The target was a DUF3224 domain-containing protein from Amycolatopsis magusensis.

Target sequence: MKVLAGRFVLDLWEEDVYDEQEGIRLLRIRNKRTFEGDLQGTVKANRLQTRTPGGLVAYVGMERVRAEIEEGGCAFALRHSAVGDASIGSASIDVVPGSGTRELRGSRPAEVESPGPAE

Starting binder: MPEFEVEVEDDDNGNLKATVTVTNPETGREAREEFEDGGDGPADLDDAEFLQRVFVMIEEMMAEALSFA

All structures and outcomes described here were computed, and none was measured.

My read on the binder swap A63V was that it probably made no real difference to predicted affinity. On the binder's helix, A63 had only grazed target Y59, A91 and I93. The larger valine settled against target A91, apparently too small a gain to matter, and the starting design was kept.

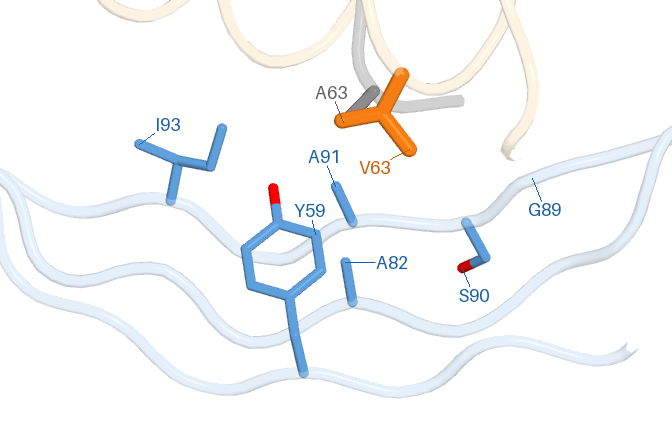
A63V, with the old side chain in gray, the new one in orange and target residues, including Y59, A91 and I93, in blue. These views use one predicted model apiece and draw its polar contacts as dashes; some don't hold up in repeat predictions, and the text doesn't count them.

The combination of E5K, E59R and A63V was worth a look, because it improved predicted binding. On the helix, E59 had formed a salt bridge with target R33 while lying near the like-charged target E63. Arginine reversed that arrangement, pairing with E63 and sitting near R33. On the binder's first strand, K5 rested on target V3 as E5 had, and V63 again met target A91. Since A63V alone had been neutral, the charge reversal was a plausible contributor, though it was not isolated. All three swaps were carried forward.

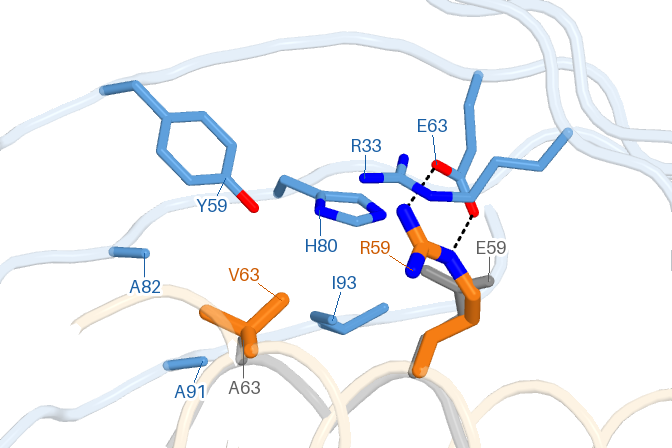
E59R and A63V with target R33, E63, H80, A91 and I93.

If tested, V63N would be expected to come out level with the best design so far. Asparagine exchanged valine's packing against target A91 for a hydrogen bond to target Y59. This helix position seemed to accept a polar contact as readily as a small nonpolar one, and V63 stayed.

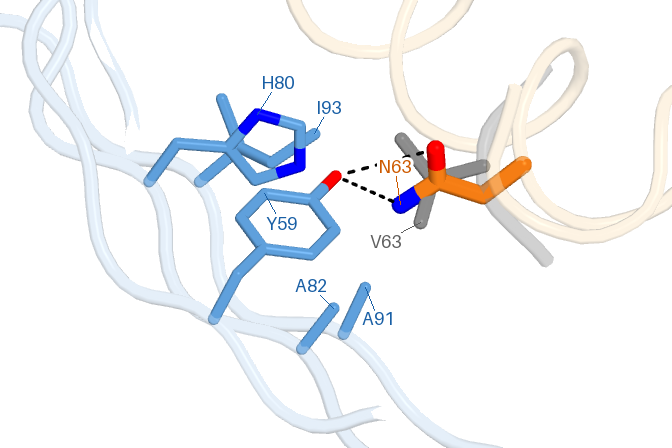
V63N with target Y59, H80 and A91.

Under the F55Q variant, the modelled interaction was disfavoured. From the helix, F55 had reached into a hydrophobic patch made of target F35, L39, V65, A67 and F76. Glutamine lost touch with L39 and A67, and its polar amide probably suited those surroundings less well than an aromatic ring. The swap was dropped.

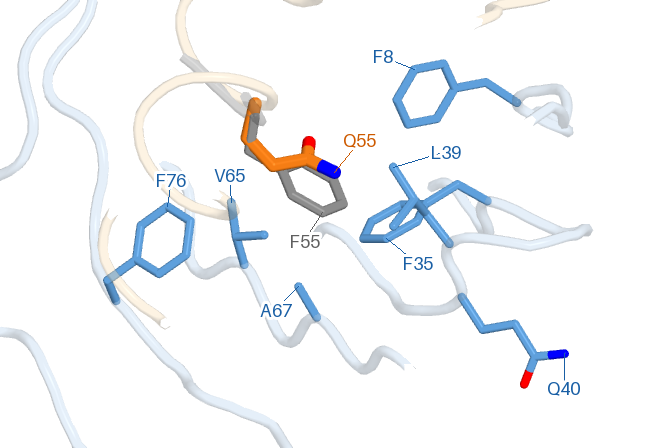
F55Q with target F35, L39, V65, A67 and F76.

I read Q52R as probably no real change in predicted affinity. Glutamine and arginine both lay against target F76 and V95, suggesting that the carbon stem of either side chain could supply the packing at this helix position. The added charge found no salt-bridge partner, and Q52 was retained.

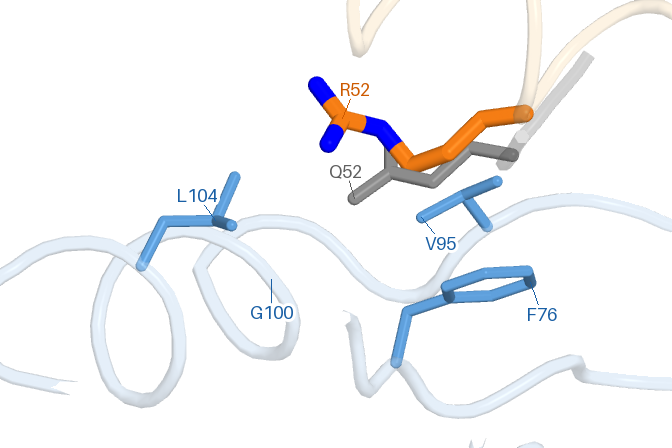
Q52R with target F76, V95 and G100.

F4M, K5Q and Q52F together merited a look, because they severely impaired predicted binding. Binder F4 had made a backbone hydrogen bond with target G6 and packed along target A5, G6, R7, F35 and L39. Binder K5 had touched target V3, and Q52 target F76 and V95. The variant could not be placed reliably on the target, so no new contacts could explain the loss or single out a swap. It was discarded.

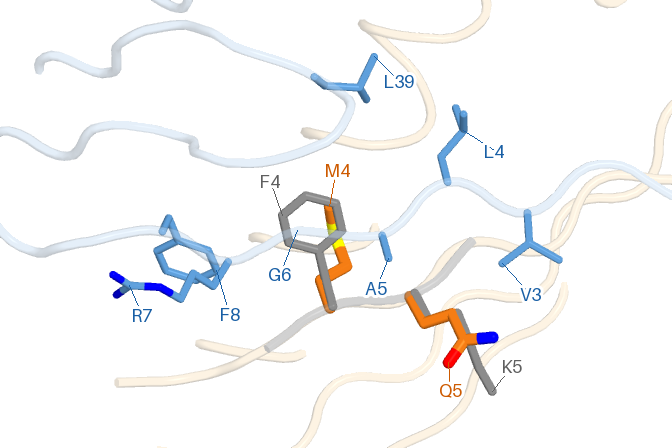
F4M and K5Q with target V3, A5, G6, R7 and L39.

In a test, D46N would be predicted to finish ahead of the best design so far. This binder loop position had held no stable contact, and asparagine only brushed target I69 and E70. Removing a negative charge near E70 may have eased repulsion. Packing also shifted elsewhere, with binder L45 reaching target L4 and F55 reaching target F8 and V43, so the benefit may have been partly indirect. N46 was carried forward.

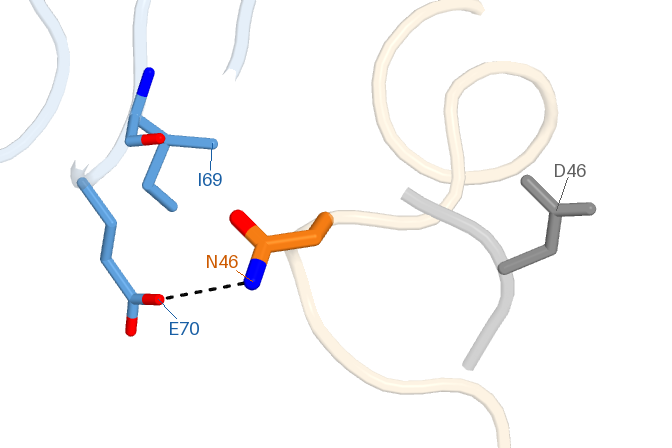
D46N with target I69 and E70, the old binder overlaid on the new pose.

With P2L, F55M and E60D, the computed interaction was disfavoured. L2 kept the strand's backbone hydrogen bond to target F8. M55 held target F35 and F76 and gained A67, but gave up F8, V43, V65 and L78. On the helix, the shorter D60 still touched target I93 but lost the hydrogen bond to its backbone. Either loss could have mattered, and none of the swaps was kept.

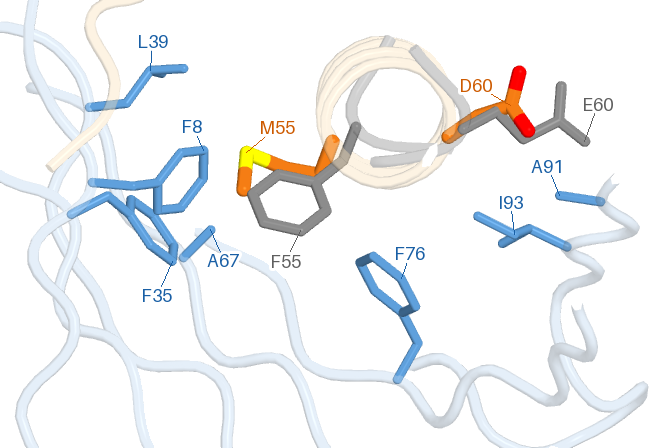
F55M and E60D with target F35, A67, F76 and I93.

My read on R59D, M62D and F68L was a probable loss of predicted affinity. Both new aspartates on the helix formed salt bridges with target R33, but D59 also sat near the negative target E63. In the binder's final loop, F68 had covered target V57, A82, V83, G84 and G89, whereas leucine found no lasting contact. The new salt bridges apparently could not offset the repulsion and lost packing, and the variant was set aside.

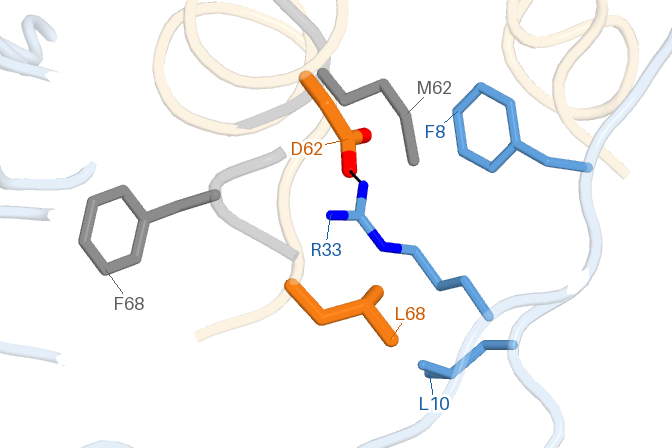
F68L and M62D with target F8, L10 and R33, the old binder overlaid on the new pose.

F4I deserved a look, because it weakened modelled binding. Isoleucine preserved the backbone hydrogen bond to target G6 and touched target F8 and F35, but lost phenylalanine's packing along target A5, G6, R7 and L39. The shorter, branched side chain seemed to cover this strand less well, so F4 remained.

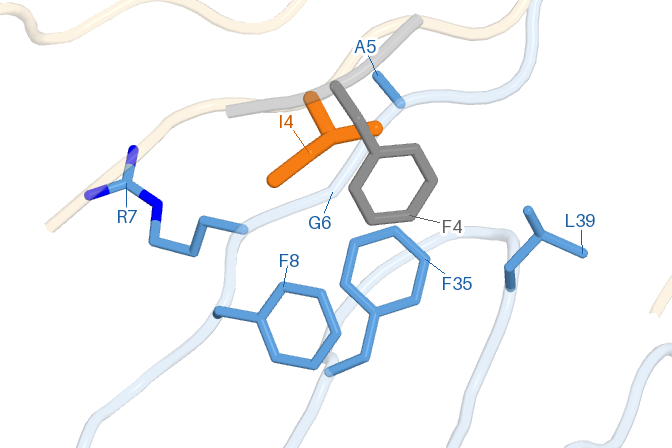
F4I with target G6, R7, F8, F35 and L39.

If P2G, A48P and E60K were tested together, they would be expected to come out ahead of the best design so far. G2 kept the hydrogen bond to target F8, which needed only backbone. Where A48 had skimmed target C74, proline packed against both C74 and target R102; it also lay near the start of the helix, where proline is often tolerated. K60 gave up the hydrogen bond to target I93 and made only light contact. The proline's packing was a plausible cause, but no swap was tried alone. All three were adopted.

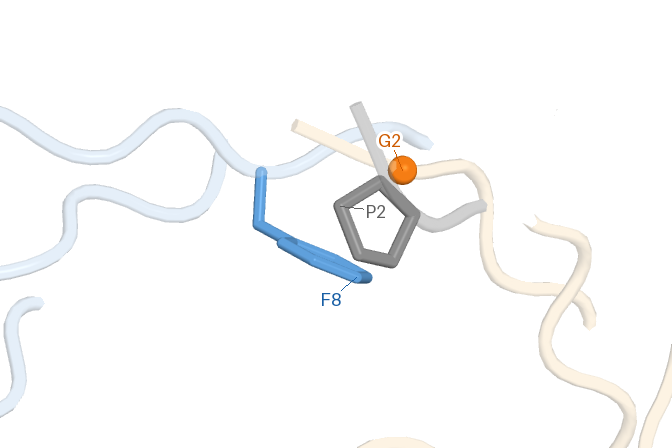
P2G with target F8.

Under the M62S variant, the predicted interaction was essentially unaffected. Methionine had stretched from the helix across target F8, R33 and F35, while serine scarcely reached F8. New packing of binder I58 on target F8 and binder R59 on target R33 may have compensated. M62 was kept.

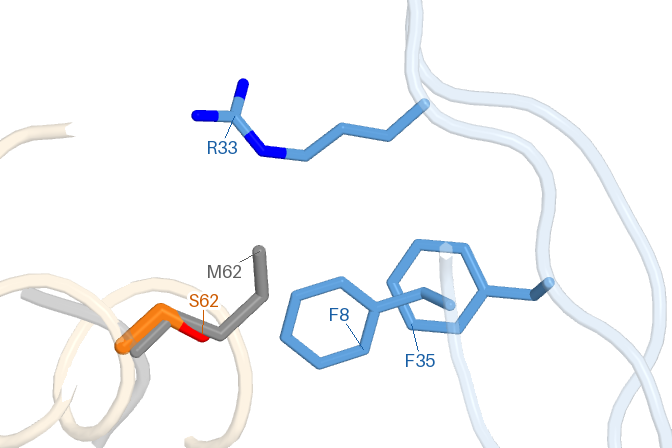
M62S with target F8, R33 and F35.

I read F4Y, L45F and Q52Y as a probable drop in computed affinity. Y4 kept the old contacts and added hydrogen bonds to the backbone of target E36 and L39. In the loop, F45 added target L4 to K2 and I69, and Y52 stayed on target F76 and V95. These local contacts did not explain the loss. Elsewhere, binder P48, S67 and F68 lost their respective contacts with target C74, A86 and G89, so the added bulk may have shifted the binder. The variant was dropped.

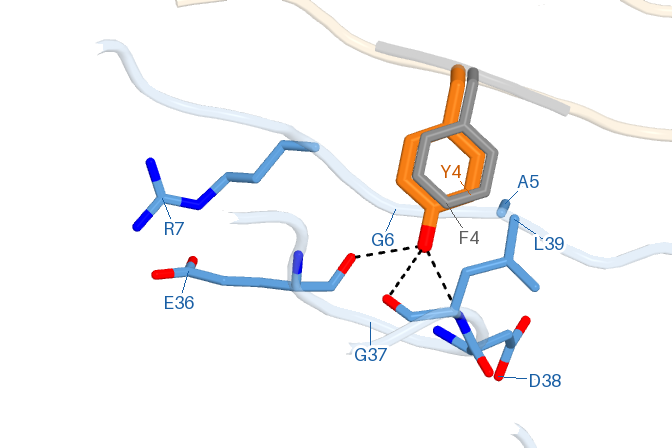
F4Y with target G6, R7, E36 and L39.

The set of F4I, L51I and Q52R was worth a look, because it left predicted binding about where it was. I4 kept its backbone hydrogen bond and exchanged target A5 and R7 for F8. On the helix, I51 added target A67 and G72 to leucine's contacts with I69, G73 and C74, while R52 packed as glutamine had. F4I alone had been a loss in an earlier design, so the wider contact at position 51 may have offset it. The best design so far was unchanged.

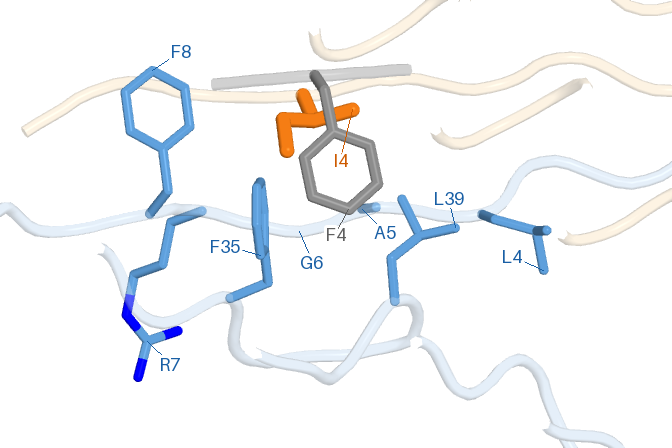
F4I with target G6, F8, F35 and L39.

Put to a test, V6W, F55M and M62T would be predicted to fall behind the best design so far. W6 kept the strand's backbone hydrogen bond to target L4 and added packing on target K2 and L4. M55 reached the same target residues as phenylalanine, though a flexible chain may have filled the patch less well than a ring. T62 held target F8 but lost R33 and F35. Because M62S had been tolerated, suspicion fell more on the other swaps, and none was kept.

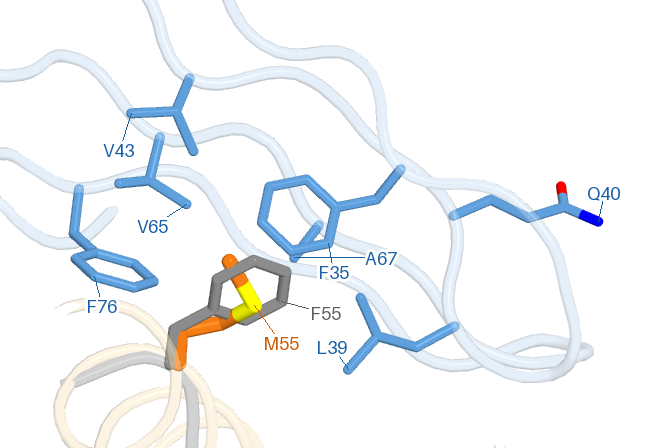
F55M with target F35, L39, V65, A67 and F76.

Under L45R, F55E and F68Y, the modelled interaction was strongly disfavoured. R45 lost target I69 and kept only target K2, itself positively charged. E55 brought a carboxylate to the hydrophobic patch and merely grazed target L39, V65, A67 and F76. Y68 gave up phenylalanine's broad packing for faint contact with target R47 and Y59. Weakening several nonpolar contacts at once probably explained the size of the loss, and the variant was discarded.

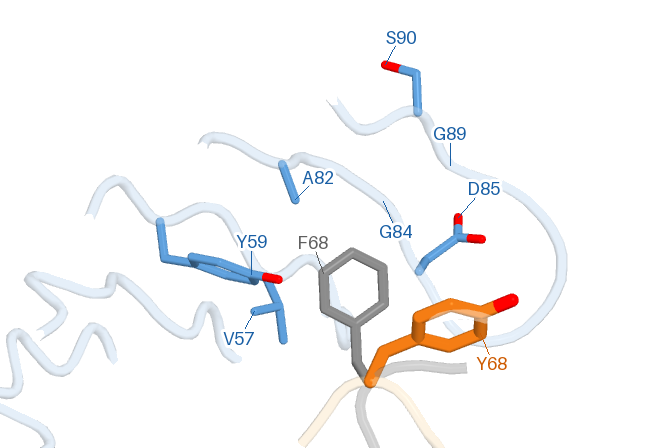
F68Y with target V57, Y59, A82, G84 and G89.

My read on M1G, E3D and R59K was probably no real difference in predicted affinity. G1 loosened the binder's terminal contact with target V9, and D3, like E3, only skimmed target G6, R7 and F8. K59 preserved the salt bridge with target E63, suggesting that either positive side chain could serve. The swaps were not adopted.

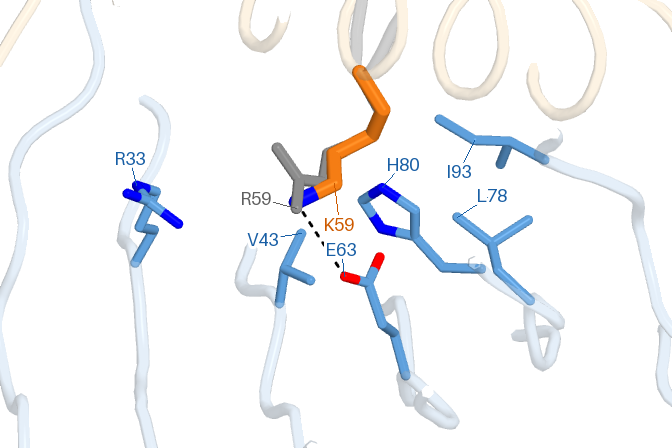
R59K with target R33, E63, L78 and H80.

The best design overall carried P2G, E5K, D46N, A48P, E59R, E60K and A63V. It was predicted to bind far better than the starting design, and its interface was modelled with confidence.

Final binder: MGEFKVEVEDDDNGNLKATVTVTNPETGREAREEFEDGGDGPADLNDPEFLQRVFVMIRKMMVEALSFA

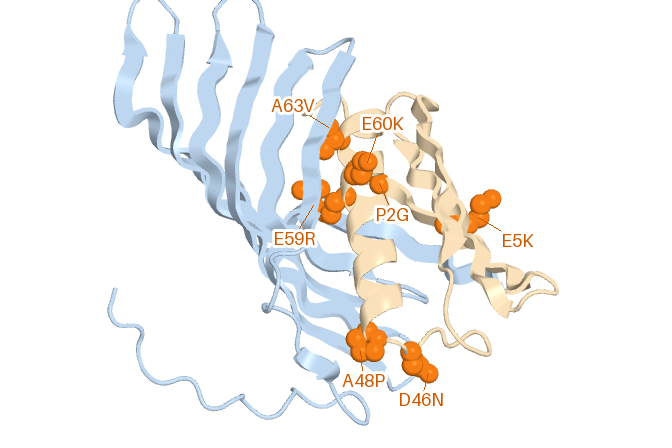
The final complex, with the target in pale blue, the binder in pale orange and the side chains that differ from the start as orange spheres.

The predictions favoured a binder that paired a strand with the target's first strand and laid a helix across its sheet. Binder positions 2, 4, 6 and 8 made backbone hydrogen bonds with target F8, G6, L4 and K2, respectively. Phenylalanine was preferred at position 4, along target A5 to R7 and L39, and at position 55, in the patch of target F35, L39, V65, A67 and F76. It also appeared to suit position 68, against target V57, Y59 and A82 to G84, although that evidence came only from combined swaps.

Around these anchors, the favoured designs had an uncharged asparagine at 46 near target E70, proline at 48 against target C74 and R102, an aliphatic side chain at 51, and arginine or lysine at 59 facing target E63. Of these, only the asparagine's benefit was isolated. Binder positions 52, 62 and 63 tolerated the single swaps tried.

The predictions argued most consistently against replacing binder F55, since every variant that did so fell behind, whether with glutamine, glutamate or methionine. They also disfavoured combinations that replaced binder F68 or added several bulkier aromatics at once, even when new salt bridges or hydrogen bonds appeared.